Researcher: The target is 7,8-dihydroneopterin aldolase from Alphaproteobacteria: MKQKIFIENFKTFASIGVYEHEKKDKQEIIINLEIILKKNKNLILDKLNNVSDYGQFRKIILNVIDFTHYNLLETLCDEIVKKIIKIDSVKKVKIKITKPKAFKDCEVSVQFSNN

The starting nanobody is: EVQLVESGGGLVQAGGSLGLSCSASGLTIKSASMGWYRQAPGKQREFVARIYVNGITRYADTVKGRFTISRDNAKNTVYLQMNSLKPEDTAVYYCSSLTKSNNRYWGQGTLVTVSS

In silico complex, binder last:
């Protein structure tokens, strides 16, 4: 039996892009994260430990965003996945990051997973 | 052991200028994202400025155009030049570092008071 955790529609701002105006101002991004956990020996426990797991993933995302300017969304996705997969309870990670204002008429997204 | 030590705080009149510095030990600022945060009495700590590892800078809207963050990698020191100061800028200013390993460190803070 597999447990999945979702962080959905996480709206934040990040320094991303190759153009000069993108290096001056942060852009809104929307992050959707899906995590598949390893089987937990105590799957029936609804304890405070599970709450810290959700906060931990959000904190990792924000710290990766704060570390450097990223030229490509692919790089940001990769860095987030690399750090989350190092957590012992995590089996698989899928992340989708969207630039909702990339164009007037469409959004642009990049998706990474460690499959 | 990582230590961040802020200096340069003090009392300044509105419209004046003040320069803060943050000396780092136990880490190399060239490899870290360095920043300044501030906390006014009774308020939450808020972001002021950041210089990313690649040298790109970011500012809070409330200080944009008035404050400048810079660094001297040879001295392992980060600076915050504050111009056109307002009473609303009164706060304890904290230096922060964020390493590639996602470890965040804080200084003890330096008080800046801007009088009318």
């Amino acid at each position: 039996m597999k447990q999945k955790i979702f962080i959905e529609n996480f709206k934040t701002f990040a320094s991303i892009g190759v153009y000069e105006h993108e290096k001056k101002d942060k852009q809104e991004i929307i992050i959707n994260l899906e995590i598949i956990l390893k089987k937990n020996k105590n799957l029936i426990l609804d304890k405070l430990n599970n709450v810290s797991d959700y906060g931990q993933f959000r904190k990792i995302i924000l710290n990766v965003i704060d570390f450097t300017h990223y030229n490509l969304l692919e790089t940001l996705c990769d860095e987030i996945v690399k750090k989350i997969i190092k957590i012992d309870s995590v089996k698989k990670v899928k992340i989708k990051i969207t630039k909702p204002k990339a164009f007037k008429d469409c959004e642009v997204s990049v998706q990474f997973s460690n499959n | 052991e990582v230590q961040l030590v802020e200096s340069g705080g003090g009392l300044v009149q509105a419209g004046g200028s003040l320069g803060l510095s943050c000396s780092a030990s136990g880490l190399t600022i060239k490899s870290a994202s360095m920043g300044w945060y501030r906390q006014a009495p009774g308020k939450q700590r808020e972001f002021v400025a950041r210089i990313y590892v690649n040298g790109i800078t970011r500012y809070a809207d409330t200080v944009k155009g008035r404050f400048t963050i810079s660094r001297d990698n040879a001295k392992n020191t980060v600076y915050l030049q504050m111009n056109s100061l307002k009473p609303e800028d009164t706060a304890v200013y904290y230096c922060s570092s964020l390493t590639k390993s996602n470890n965040r460190y804080w200084g003890q803070g330096t008080l800046v008071t801007v009088s009318s």

Where do they meet?

Modeller: The nanobody's three CDR loops converge on target Asp66 and Phe67. CDR2 also reaches the target's Lys23 to Lys26 stretch, and CDR3 its Asn63 and Lys83. All structures and binding effects here are computed, with no experimental test. Numbering is sequential along each chain; mutated residues are the binder's, and their contact partners are the target's.

Researcher: The first step is Arg50→Met/Arg58→Leu/Lys100→Arg. In CDR2, Arg50 salt-bridges Asp66 and Arg58 hydrogen-bonds to the Lys24 and Asp25 backbones. In CDR3, Lys100 contacts Phe67 and Lys83.

Modeller: Predicted binding is essentially unchanged, so the start remains the incumbent, the design each step builds on. Met50 loses the bridge and Leu58 only packs, while Arg100 gains a bridge to Glu79, perhaps compensating.

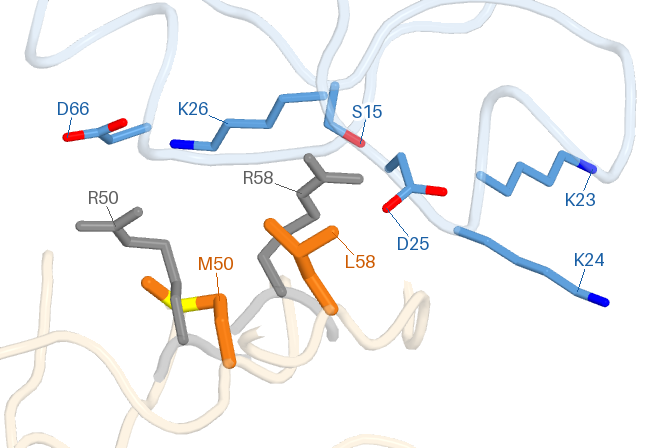
Arg58→Leu/Arg50→Met near target Asp25, Lys26 and Asp66, with old side chains gray, new ones orange and target residues blue. Each close-up shows one of several predicted models, with close polar atoms joined by dashes; only those that persist from model to model count as bonds in the text.

Researcher: And Arg50→Lys/Tyr52→Ser? Arg50 pairs with Asp66, and CDR2's Tyr52 rests against Ser15, Asp66, Phe67 and Thr68.

Modeller: Computed binding goes down sharply, with no reliable pose. Serine probably cannot fill the ring's space.

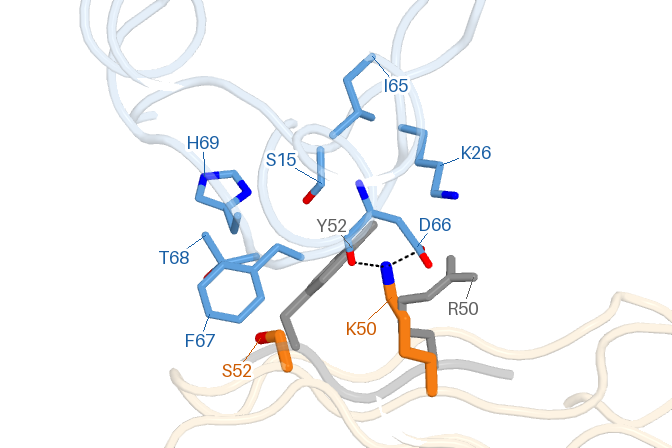
Tyr52→Ser/Arg50→Lys near target Ser15, Asp66 and Phe67.

Researcher: Ser33→Glu/Arg58→Pro/Leu98→Ile? CDR1's Ser33 bonds to Asp66's backbone, Arg58 holds Lys24 to Lys26, and CDR3's Leu98 touches Asn63, Asp66 and Phe67.

Modeller: This is predicted to bind far more weakly. Its placement is uncertain, but glutamate might repel target Asp66.

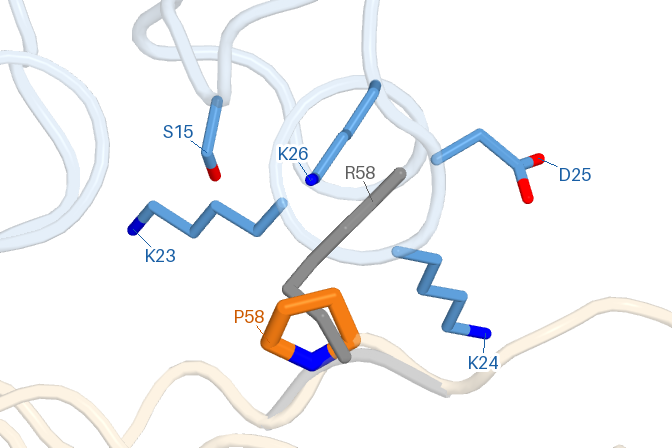
Arg58→Pro overlaid on the earlier pose, near target Lys24 to Lys26.

Researcher: What about Tyr52→Asn/Arg58→Ser, at the Phe67 and Asp25 contacts?

Modeller: Predicted binding is reduced, and no clear pose emerges. Both shorter side chains plausibly sacrifice packing.

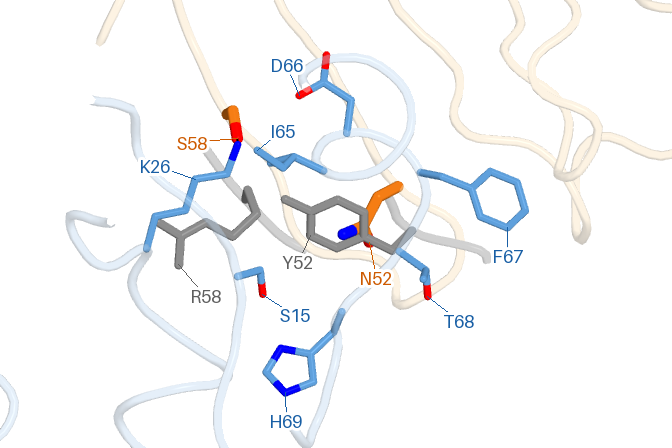
Tyr52→Asn/Arg58→Ser near target Ser15, Lys26 and Phe67.

Researcher: Ser33→Phe/Ile56→Leu/Arg104→Asn? Ser33 touches Phe67, CDR2's Ile56 meets Lys23 and His69, and CDR3's Arg104 salt-bridges Asp66.

Modeller: It is predicted to impair binding. The geometry is unresolved, though phenylalanine may crowd serine's spot.

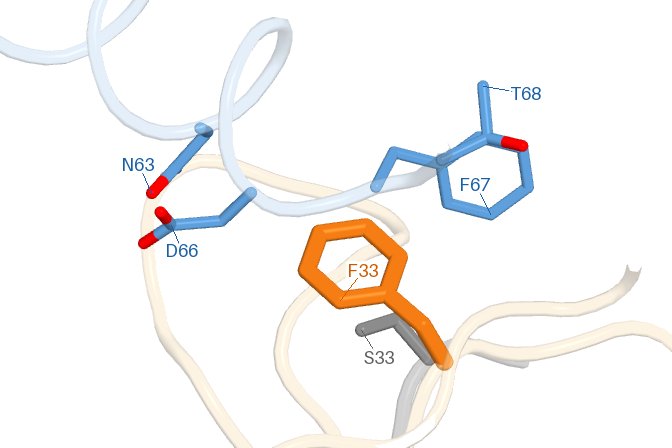
Ser33→Phe overlaid on the earlier pose, near target Asp66 and Phe67.

Researcher: Tyr52→His/Asn54→Tyr? Tyr52 lies against Asp66 to Thr68, whereas Asn54 only grazes Thr68 and His69.

Modeller: Computed binding drops steeply, without a dependable pose. The smaller, more polar histidine may replace tyrosine poorly.

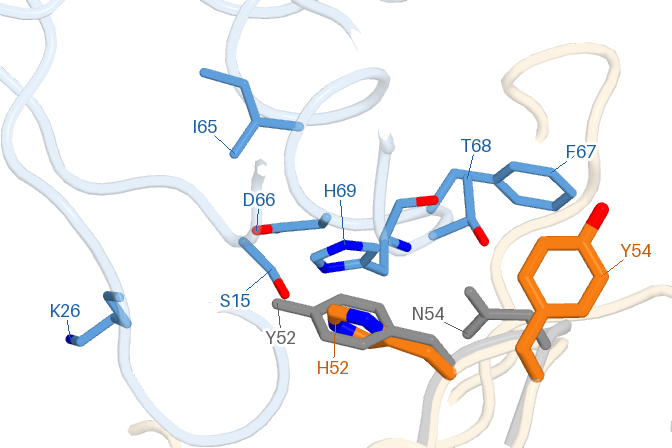
Tyr52→His/Asn54→Tyr near target Phe67, Thr68 and His69.

Researcher: Tyr52→Thr/Ile56→Gln, where the old residues touch Phe67 and His69, respectively?

Modeller: Predicted binding is greatly reduced. New contacts are unclear, but lost hydrophobic surface is a likely cause.

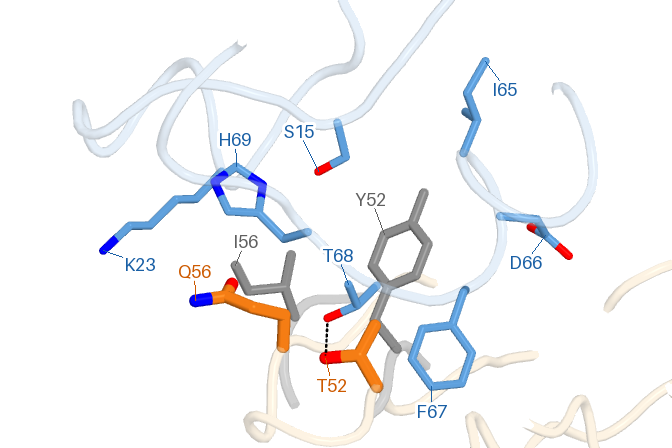
Tyr52→Thr/Ile56→Gln near target Lys23, Phe67 and His69.

Researcher: Arg58→Lys/Arg104→Tyr? One arginine bonds to the Lys24 and Asp25 backbones, the other to Asp66.

Modeller: This is predicted to bind more tightly and becomes the incumbent. Lys58 hydrogen-bonds to Ser15 and the Glu22, Lys23 and Asp25 backbones, whose carbonyls may suit its compact charged tip. Tyr104 leans on Asn63 and hydrogen-bonds to Asp66. Either mutation could be responsible.

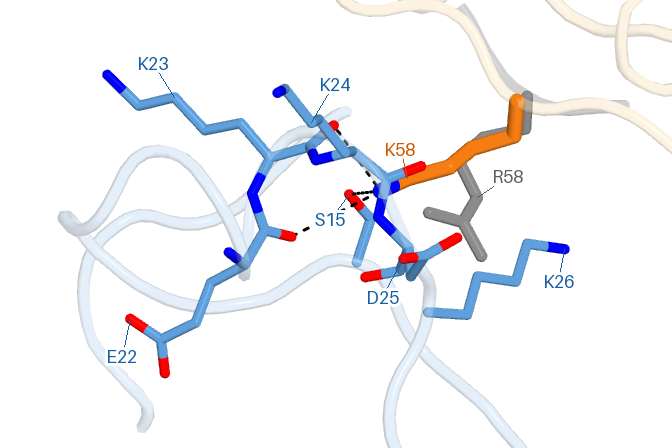
Arg58→Lys near target Ser15 and Glu22 to Lys26.

Researcher: Arg50→Tyr/Val53→Arg/Lys58→Tyr? Arg50 bridges to Asp66, Val53 shares a backbone hydrogen bond with Phe67, and Lys58 makes that new network.

Modeller: Computed binding goes far down, leaving no trustworthy pose. The bulky replacements may not fit.

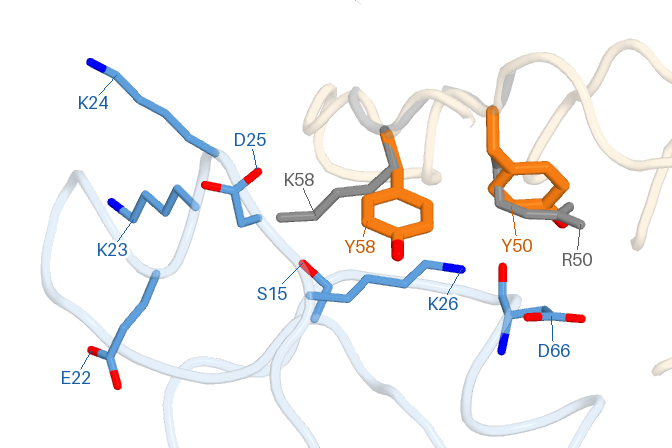
Lys58→Tyr/Arg50→Tyr overlaid on the earlier pose, near target Asp25 and Asp66.

Researcher: Ser33→Arg/Val53→Leu, both at residues touching Phe67?

Modeller: The pair is predicted to impair binding severely. Placement is unreliable; larger side chains might force the hydrogen-bonded partners apart.

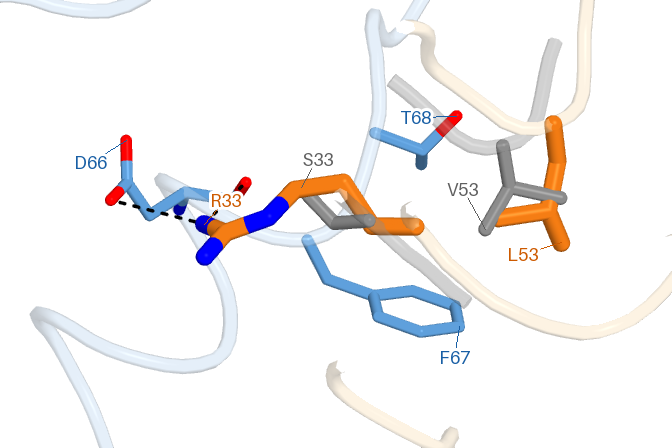
Ser33→Arg/Val53→Leu near target Asp66, Phe67 and Thr68.

Researcher: Lys58→Asn/Asn102→Gly? Lys58 has its network around Ser15, and CDR3's Asn102 sits against Asn63 and Lys83.

Modeller: Predicted binding is improved, giving a new incumbent. Asn58 merely touches Lys26, and Gly102 keeps only a backbone hydrogen bond to Asn63. These sparser contacts do not explain the gain.

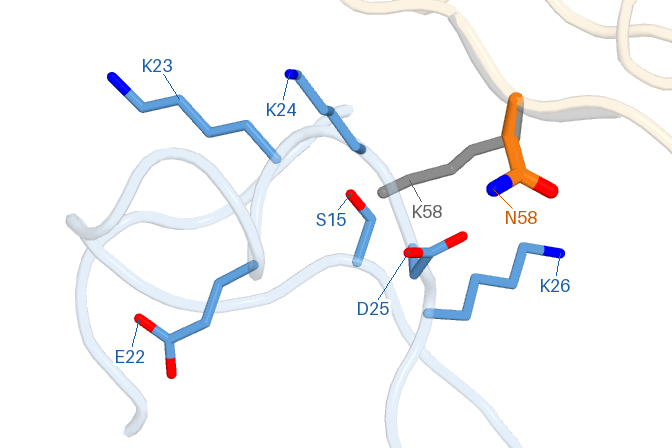
Lys58→Asn near target Ser15, Asp25 and Lys26.

Researcher: Ser33→Tyr/Arg50→Pro/Leu98→Arg? All three originals contact Asp66.

Modeller: Much weaker binding is predicted, with no settled pose. Crowding, a proline-distorted strand or a buried charge could each contribute.

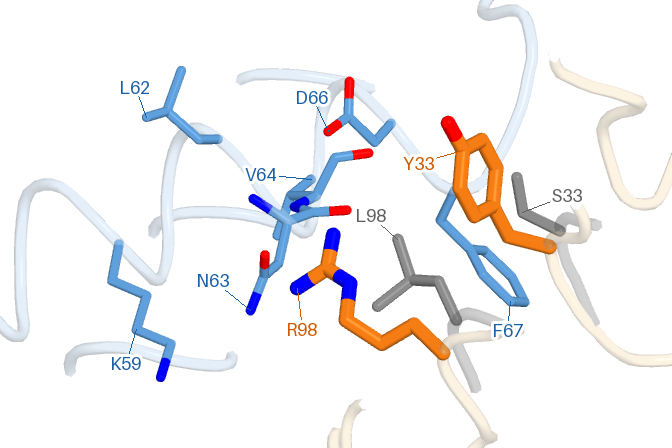
Leu98→Arg/Ser33→Tyr overlaid on the earlier pose, near target Asn63, Asp66 and Phe67.

Researcher: Tyr52→Phe/Ser101→Gly/Gly102→Leu? Tyr52 now touches Ser15, Asp66 and Thr68, Ser101 brushes Lys83, and Gly102 bonds to Asn63.

Modeller: Computed binding goes down. Phe52 retains the packing and Leu102 meets target Asn63, Val64 and Lys83. However, binder Val53 and Asn54 lose hydrogen bonds to Phe67 and Thr68, suggesting that CDR2 shifts.

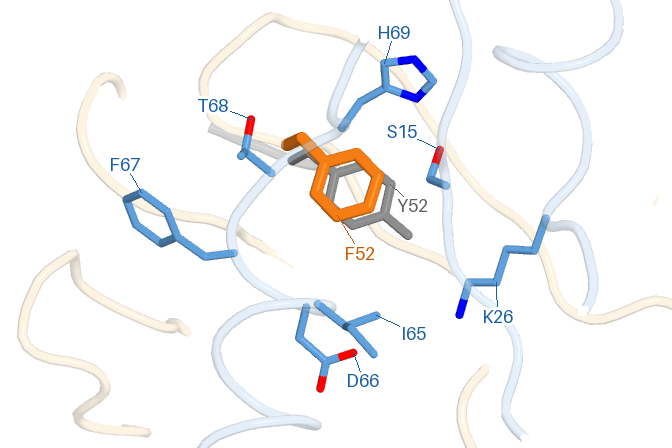
Tyr52→Phe near target Ser15 and Asp66 to His69.

Researcher: Ala32→Asn/Asn58→Arg/Gly102→Asn? CDR1's Ala32 skims Phe67, Asn58 touches Lys26, and Gly102 bonds to Asn63.

Modeller: Predicted binding is strongly reduced. Asn32 stays peripheral, Arg58 bonds to Ser15, Lys23 and Lys24, and Asn102 regains its packing. Those same Val53 and Asn54 bonds disappear, possibly outweighing the additions.

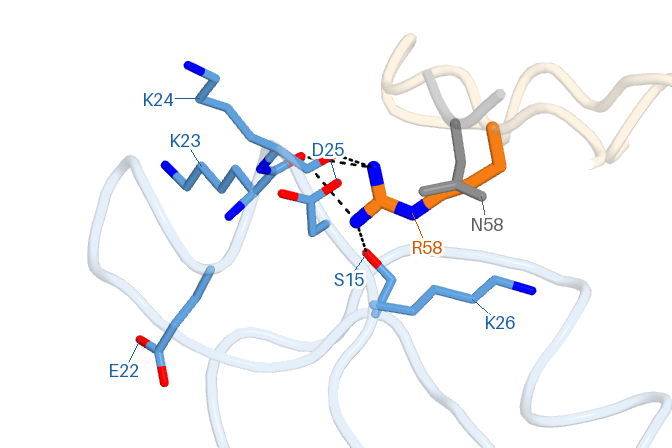
Asn58→Arg near target Ser15 and Lys23 to Lys26.

Researcher: Arg50→Pro/Asn58→Lys/Tyr104→Lys? Arg50 and Tyr104 engage Asp66, and Asn58 meets Lys26.

Modeller: This is predicted to bind much more weakly. Lys58 rebuilds its network, but Pro50 and Lys104 make no lasting contact and binder Val53 loses its backbone bond. The network apparently cannot replace the grip on Asp66 and Phe67.

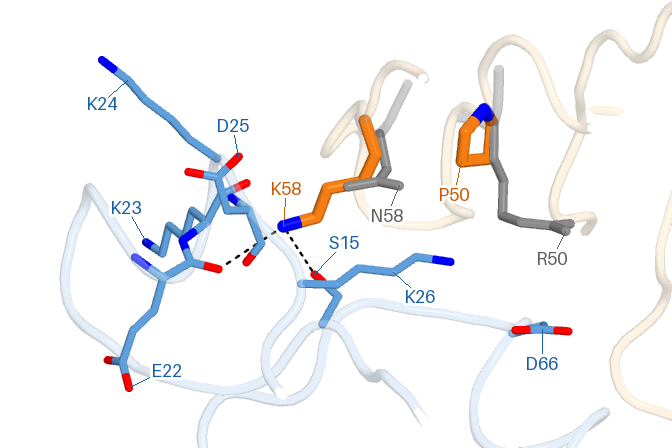
Asn58→Lys/Arg50→Pro near target Ser15, Asp25 and Asp66.

Researcher: Val53→Ile/Ile56→Asp? Val53 lies against Phe67 and Thr68, Ile56 against Lys23 and His69.

Modeller: Computed binding falls heavily, and the pose is uncertain. Added bulk at 53 or lost nonpolar packing at 56 may be responsible.

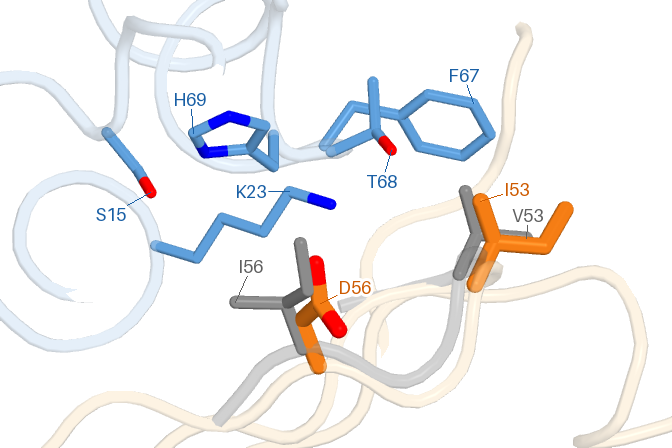
Val53→Ile/Ile56→Asp near target Lys23, Phe67 and His69.

Researcher: Lys100→Arg/Tyr104→Arg? Lys100 contacts Phe67 and Lys83; Tyr104 contacts Asn63 and Asp66.

Modeller: Predicted binding is about the same, so the incumbent stays. Arg100 salt-bridges Glu79, while Arg104 bridges Asp66 and hydrogen-bonds to Asn63. The cost of stripping water from these charges may cancel their attraction.

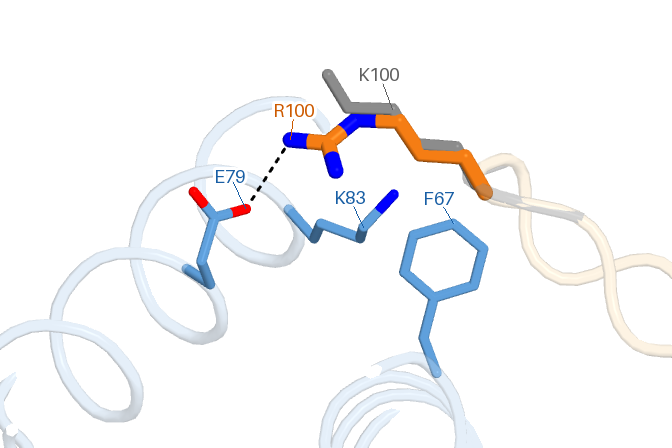
Lys100→Arg near target Phe67, Glu79 and Lys83.

Researcher: Ser33→Asn/Thr99→Ser/Gly102→Ser? Ser33 bonds to Asp66, Thr99 scarcely reaches Phe67, and Gly102 bonds to Asn63.

Modeller: These mutations are predicted to impair binding greatly, with no credible pose. Even asparagine may be too large at 33.

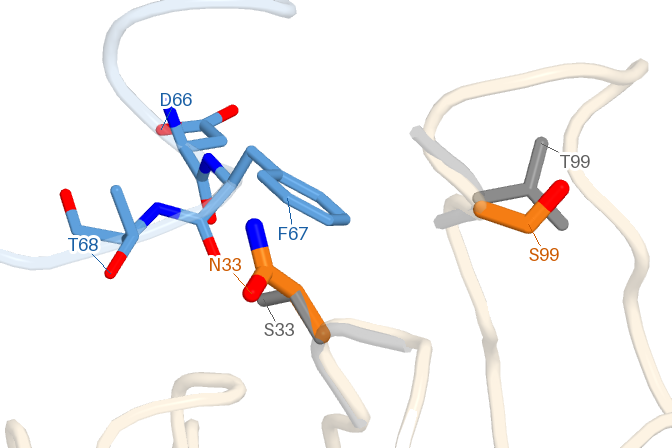
Ser33→Asn/Thr99→Ser overlaid on the earlier pose, near target Asp66 and Phe67.

Researcher: Thr57→Leu/Lys100→Arg/Ser101→Asp? CDR2's Thr57 grazes Lys23 and Lys24, Lys100 contacts Phe67 and Lys83, and Ser101 brushes Lys83.

Modeller: Computed binding goes up, making this the incumbent. Contacts hardly change, and Arg100 shows no Glu79 bridge here, so the cause is unclear. Asp101 might attract target Lys83 from a distance.

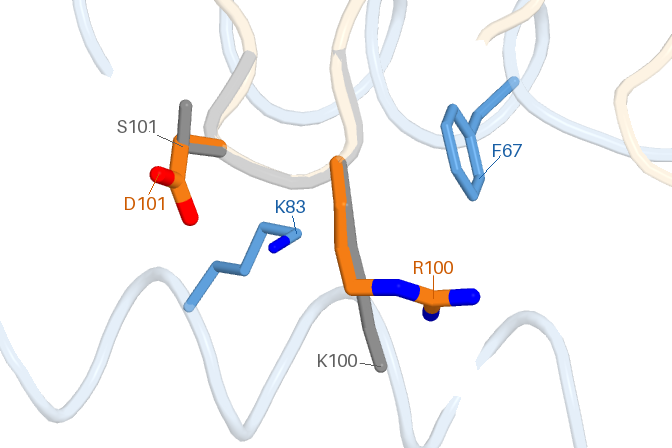
Lys100→Arg/Ser101→Asp near target Phe67 and Lys83.

Researcher: Which design is best overall?

Modeller: This incumbent, carrying Thr57→Leu/Arg58→Asn/Lys100→Arg/Ser101→Asp/Asn102→Gly/Arg104→Tyr. It is predicted to bind far more tightly than the start, with moderate confidence in its interface. Its sequence is: EVQLVESGGGLVQAGGSLGLSCSASGLTIKSASMGWYRQAPGKQREFVARIYVNGILNYADTVKGRFTISRDNAKNTVYLQMNSLKPEDTAVYYCSSLTRDGNYYWGQGTLVTVSS

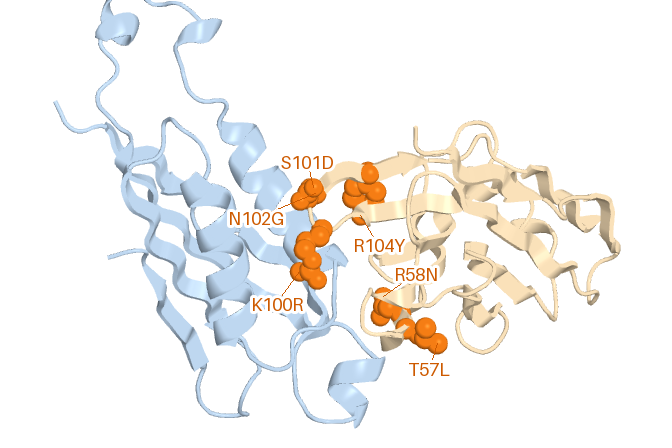
The final complex, with the target pale blue, the binder pale orange and side chains differing from the start as orange spheres.

Researcher: What does this target want from a binder?

Modeller: The predictions favor a close fit around target Asp66 and Phe67. On the binder, that means small Ser33, aromatic Tyr52, nonpolar Val53 and Leu98, and hydrogen bonds from Val53's backbone and Asn54, with Ile56 covering target Lys23 and His69. Arg50 and Tyr104 supply partners for Asp66, although Met50 and Arg104 are each tolerated alongside Arg100. Toward the edges, they favor Asn58 with Gly102, and Leu57 with Arg100 and Asp101.

They disfavor enlarging 33 or 53, shrinking 52, and proline at 50 or 58. Extra contacts elsewhere do not appear to make up for loosening the center. Because every step combines mutations, these preferences for individual positions remain inferences.